Redesigning a minibinder against a DNA-binding protein

The surface this binder covers on its target, a DNA-binding protein, centres on a helix where lysines and arginines lie beside an isoleucine, and spreads onto nearby loops and helices. The 75-residue binder meets it mainly with its third and fourth helices. Every structure and binding outcome here is computed rather than measured.

Target sequence: MLTPFGKIVRKMRIDLGITLKEMAESMGMTSSYLSAIETGKRAITDSVLNNIVSYLAKTPGDKVKLKNAAKDSQQSVEINLMGRSANARNAAMSFARSFDDLDEDDFAKLLKLLNAGKKD

Starting binder: SAVRRFLARELPDHLEEFDRRLEGLSPENRAIQLRLYEDFVEQEEANKDDMTPDQLREDARETFMWLFEAIKRRQ

Each step changes the parent sequence, meaning the best binder so far, and is judged against it. Only a predicted improvement is carried forward.

1. Does D39W leave the binder holding the target better or worse? Binder D39, on helix 3, forms a salt bridge with target R13, rests against T19 and L20, and hydrogen-bonds to the L20 backbone. Predicted binding is far worse. No reliable bound arrangement emerges, so we can only infer that tryptophan is too bulky to sit so near the target's backbone.

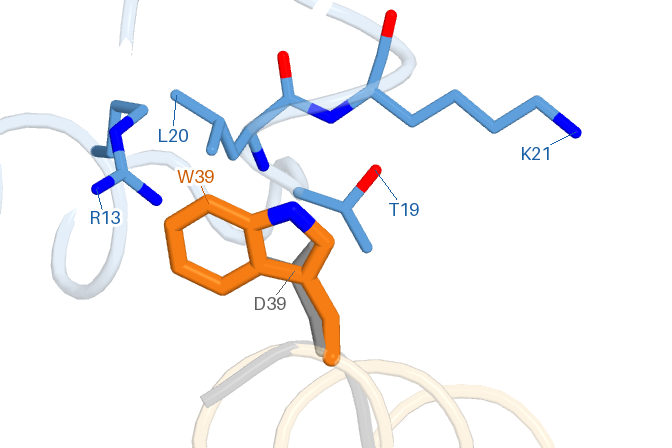
D39W laid onto the parent's pose, with the old side chain gray, the new one orange, and target R13, T19, L20 and K21 blue. The close-ups each come from a single predicted structure, whose polar contacts are dashed; the text counts only contacts that most of the models share.

2. What do D39E, F40D and Q43S do to binding? Binder D39 meets target R13, T19 and L20, while F40 lies against target R10 and Q43 against L20. They greatly weaken predicted binding, and the binder's placement becomes uncertain. Losing the ring beside R10 may matter, but the three effects cannot be separated.

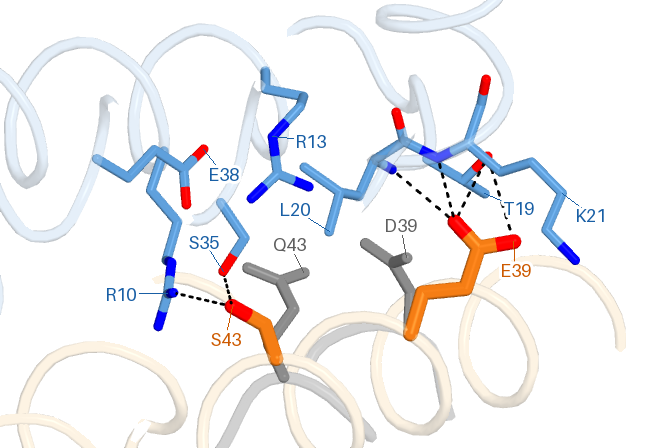
D39E and Q43S near target R10, R13, T19 and L20.

3. How does L36F affect affinity? Binder L36 sits against the target loop at G17, I18 and T19. Computed affinity decreases. Phenylalanine touches the same three residues, but several helix 4 contacts vanish, including binder A70 with target I14. Perhaps the larger ring shifts how the binder sits.

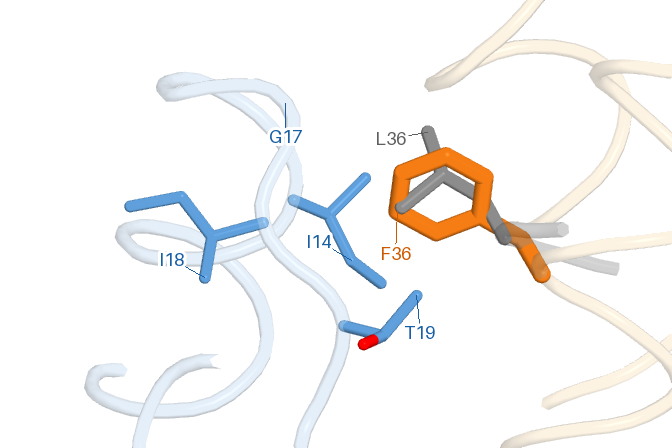
L36F beside target I14, G17, I18 and T19.

4. Is binding better or worse with N47Q? Binder N47, on helix 3, only grazes target S35, T39 and K41. It is predicted to be better, and N47Q enters the parent sequence. Q47 hydrogen-bonds to target S35 and binder Q43 to target R10, although binder D39 loses its salt bridge. The extra methylene probably brings the amide within reach of a partner.

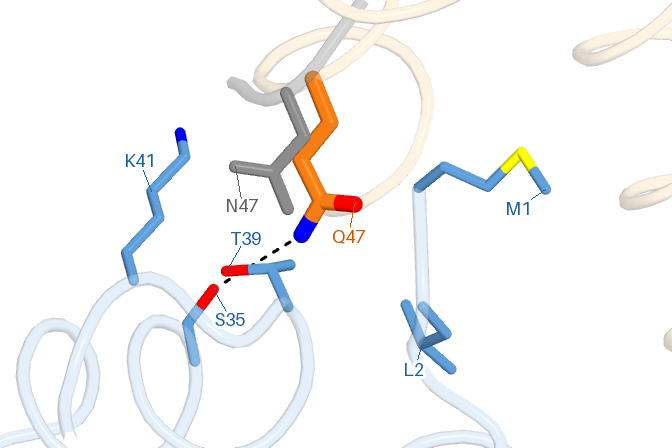
N47Q among target M1, L2, S35, T39 and K41.

5. What happens to binding with F40R, Q43W and Q47V? Binder F40 and Q43 both contact target R10, Q43 also touches L20, and Q47 bonds to S35. Modelled binding weakens. R40 puts a positive charge beside target R10, W43 turns to target L2 and S35, and V47 hardly reaches S35. Charge repulsion and the loss of two amides are both plausible causes.

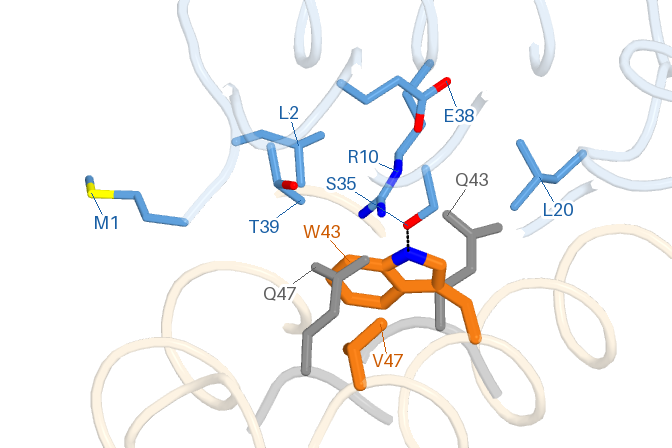
Q43W and Q47V near target L2, R10, L20 and S35.

6. Where does affinity go with Q47N, K48I and W66D? Binder Q47 bonds to target S35, K48 has no lasting partner, and W66, on helix 4, lies across target K11, I14 and D15. Predicted affinity falls sharply. N47 bonds to target K41, I48 stays clear, and D66 pairs with target K11. That salt bridge may be a poor substitute for a broad aromatic surface, though W66D is not acting alone here.

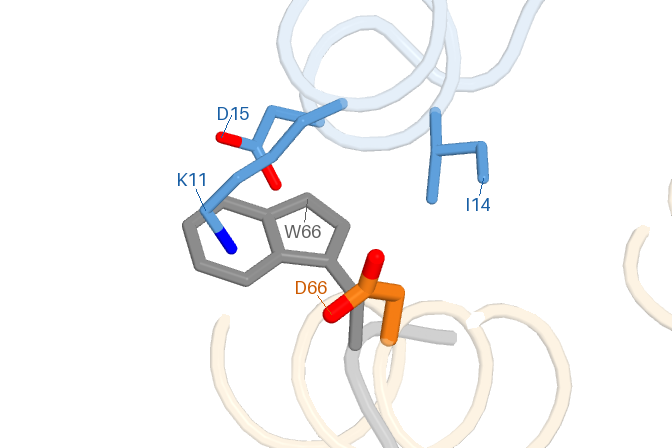
W66D beside target K11, I14 and D15.

7. Does T63Y make for better or worse binding? Binder T63, on helix 4, hydrogen-bonds to target R10. Worse, by prediction. Tyrosine spreads over target L2, K7, R10 and K11 and bonds to the K7 backbone, but the hydrogen bond to R10 goes, as does binder Q47's to S35. Touching more residues apparently does not compensate for disturbing a well-placed polar network.

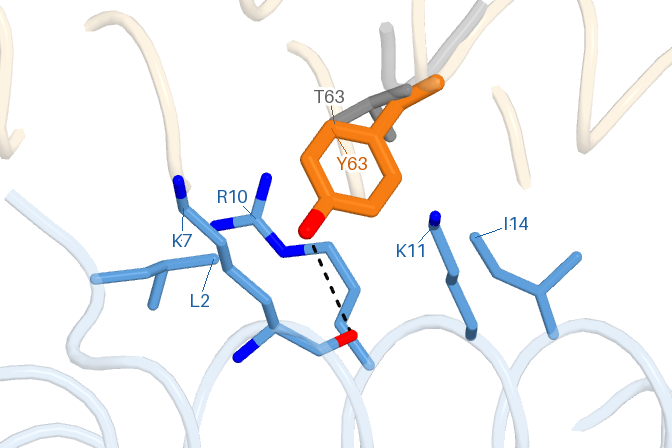
T63Y among target L2, K7, R10, K11 and I14.

8. What do L36T, D39M and Q43I do to binding? Binder L36 covers target G17 and I18, D39 meets T19 and the L20 backbone, and Q43 contacts R10 and L20. They weaken computed binding greatly, leaving no dependable model of the complex. A polar group now replaces a greasy one and two hydrogen-bonding side chains turn nonpolar, so any of the three could be mismatched.

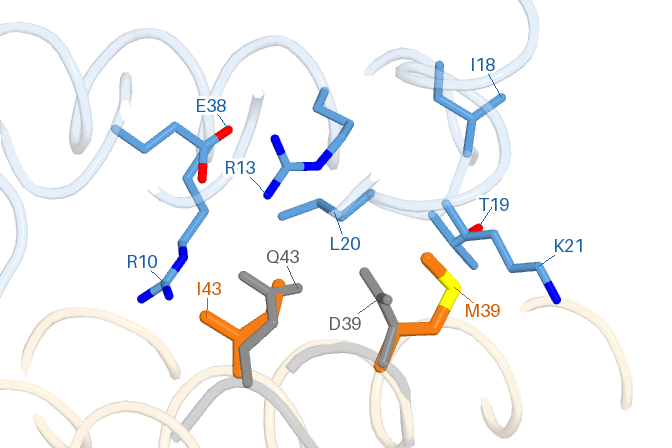
D39M and Q43I laid onto the parent's pose, near target R10, R13, T19 and L20.

9. What effect does D39S have on affinity? Binder D39 touches target T19 and bonds to the L20 backbone. There is no discernible effect on predicted affinity, so the parent sequence stays. Serine keeps the T19 contact without the backbone bond. This suggests that the position needs a compact side chain more than a negative charge.

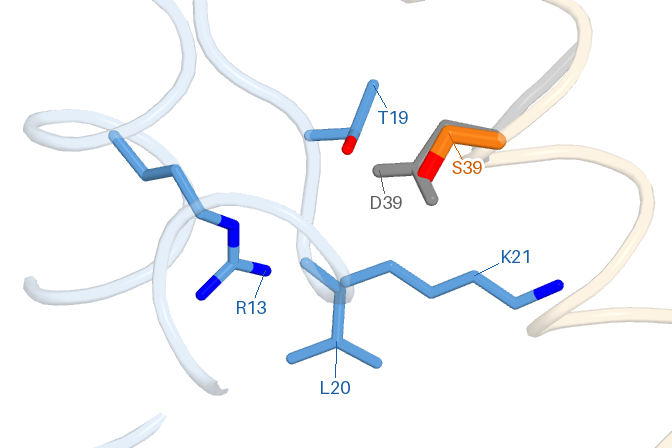
D39S beside target R13, T19, L20 and K21.

10. Is binding better or worse when D39S comes with M65Q and I71A? Binder D39 still meets target T19 and L20, while M65 and I71, on helix 4, have no regular target partners. Predicted binding is better, and all three join the parent sequence. S39 now makes the L20 backbone bond, and binder W66 gains contact with target K7 and R10. Q65 and A71 remain off the interface. Since D39S alone is neutral, one or both probably help indirectly, perhaps in concert with the serine.

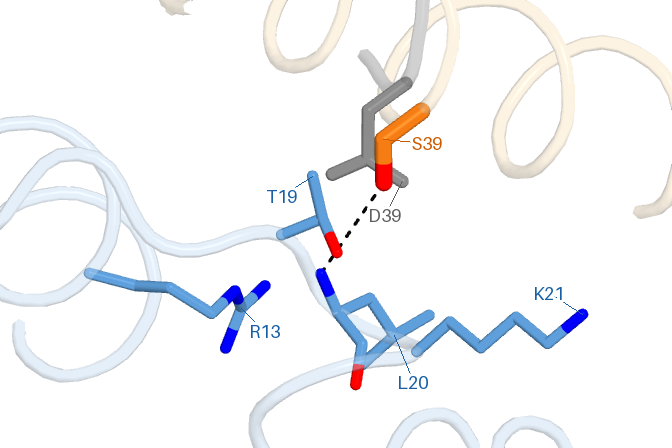
D39S with target R13, T19, L20 and K21.

11. What becomes of binding with Q43S, Q47N and E62T? Both binder glutamines bond to target S35, Q43 also touches L20, and E62 forms a salt bridge with K7. Modelled binding weakens greatly. N47 keeps the S35 bond, but S43 scarcely reaches its neighbours and T62 loses K7. All three side chains are shorter, so lost reach and a lost charge pair may share the blame.

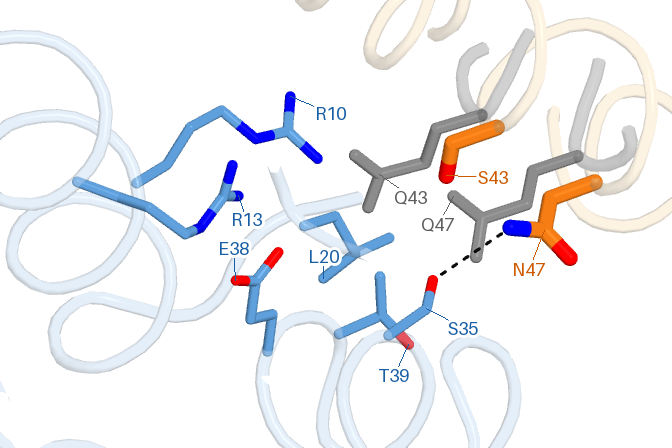
Q43S and Q47N near target R10, L20, S35 and T39.

12. How does affinity respond to Q47S, A70L and R74I? Binder Q47 bonds to target S35, A70 just brushes I14, and R74 bonds to the backbone of I14 and D15. Computed affinity drops steeply. L70 settles against I14, but S47 and I74 hold nothing consistently. The added hydrophobic contact seems too little to repay the missing hydrogen bonds.

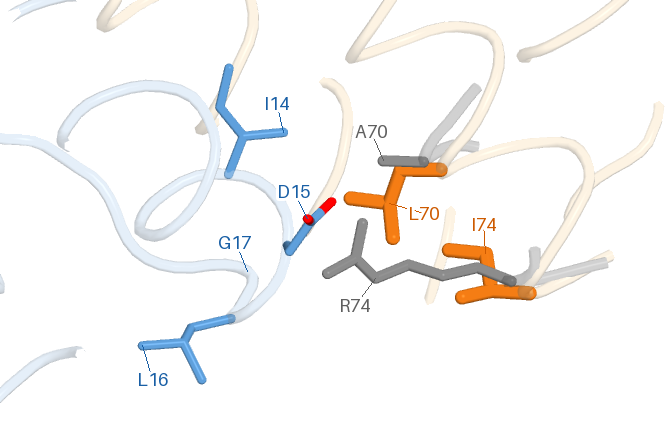
R74I and A70L beside target I14, D15, L16 and G17.

13. Do S39D, Q47N and W66D leave binding better or worse? Binder S39 meets target T19 and L20, Q47 bonds to S35, and W66 covers K7, R10, K11 and I14. The prediction is worse. D39 and N47 preserve their positions' hydrogen bonds, whereas D66 offers only a salt bridge to K11, and binder E62 loses target K7. Suspicion falls on the missing tryptophan, though this step cannot isolate it.

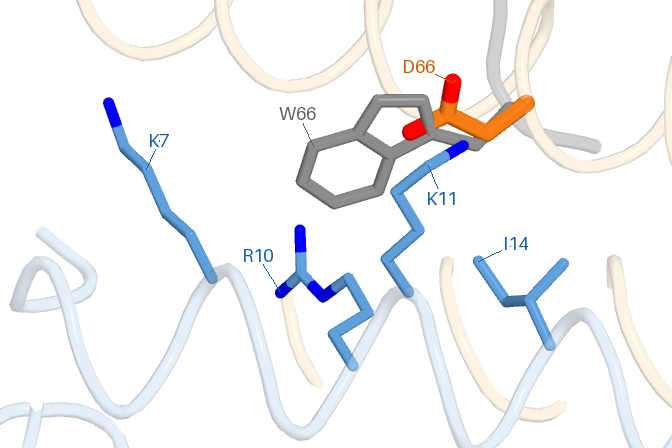
W66D among target K7, R10, K11 and I14.

14. What does D19R do to binding? Binder D19 sits on helix 2 and makes no sustained contact with the target. It strengthens predicted binding and enters the parent sequence. R19 has no target partner either, yet binder L36 gains target I14, Q43 bonds to R10, and Q47 trades S35 for the M1 backbone. Direct contacts do not explain the gain; an effect on the binder's own fold or charge balance is possible.

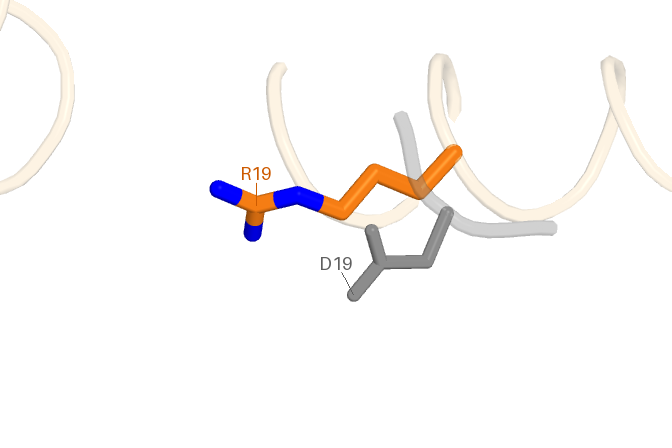
D19R, with no target residue close enough to draw.

15. How does A70K affect affinity? Binder A70 now rests against target I14. Expected affinity decreases. Lysine keeps that contact and bonds to the target D15 backbone, but binder R74 loses its backbone bonds to I14 and D15. The lysine probably competes with the arginine, one helical turn away, for the same site.

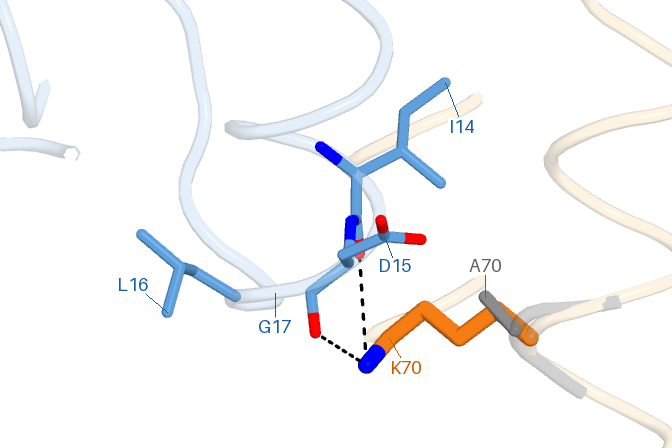
A70K beside target I14, D15, L16 and G17.

16. Is binding better or worse with W66D alone? Binder W66 spans target K7, R10, K11 and I14. Computed binding is worse. D66 touches only K11 and I14, and a new salt bridge from binder E69 to target K11 does not make up the difference. The likely lesson is that lysine and arginine have long hydrocarbon stems, which here favor a broad ring over a small opposite charge.

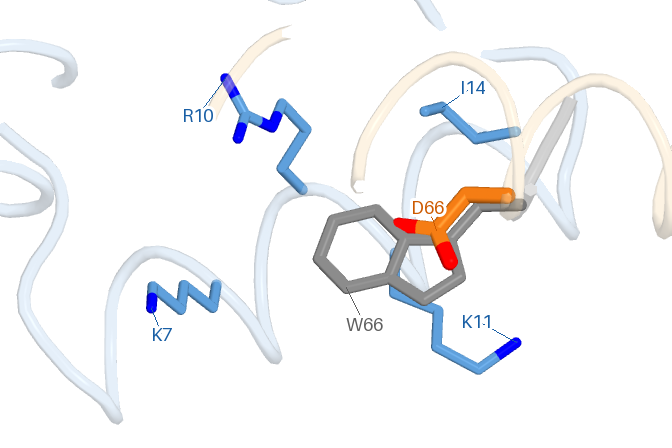
W66D with target K7, R10, K11 and I14.

The best design overall comes from step 14. It carries D19R, D39S, N47Q, M65Q and I71A, and is predicted to bind far better than the starting binder, with a confidently modelled interface.

Final binder: SAVRRFLARELPDHLEEFRRRLEGLSPENRAIQLRLYESFVEQEEAQKDDMTPDQLREDARETFQWLFEAAKRRQ

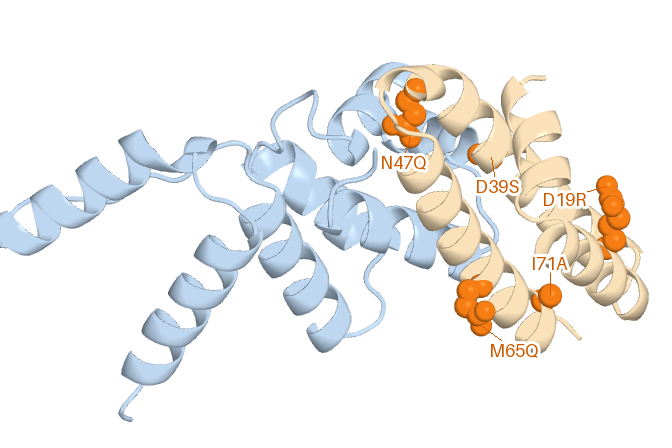
The final complex, with the target pale blue, the binder pale orange, and side chains that differ from the start as orange spheres.

So what does this target want from a binder? On helix 4, the predictions favor a broad aromatic at W66, lying across target K7, R10, K11 and I14, with small side chains at T63 and A70. Binder E62, R73 and R74 add salt bridges and backbone hydrogen bonds around that patch, while F40, E44 and D59 help enclose target R10, although none of these six is tested alone.

On helix 3, the predictions favor leucine at 36 against the target loop, a compact polar residue at 39 beside the target L20 backbone, and glutamine's reach at 47 and probably 43. They disfavor bulky rings at binder positions 36, 39 and 63, aspartate at 66, lysine at 70 and, less certainly, a charge in place of F40. Positions away from the interface also deserve attention, since a change there can improve predicted binding without touching the target.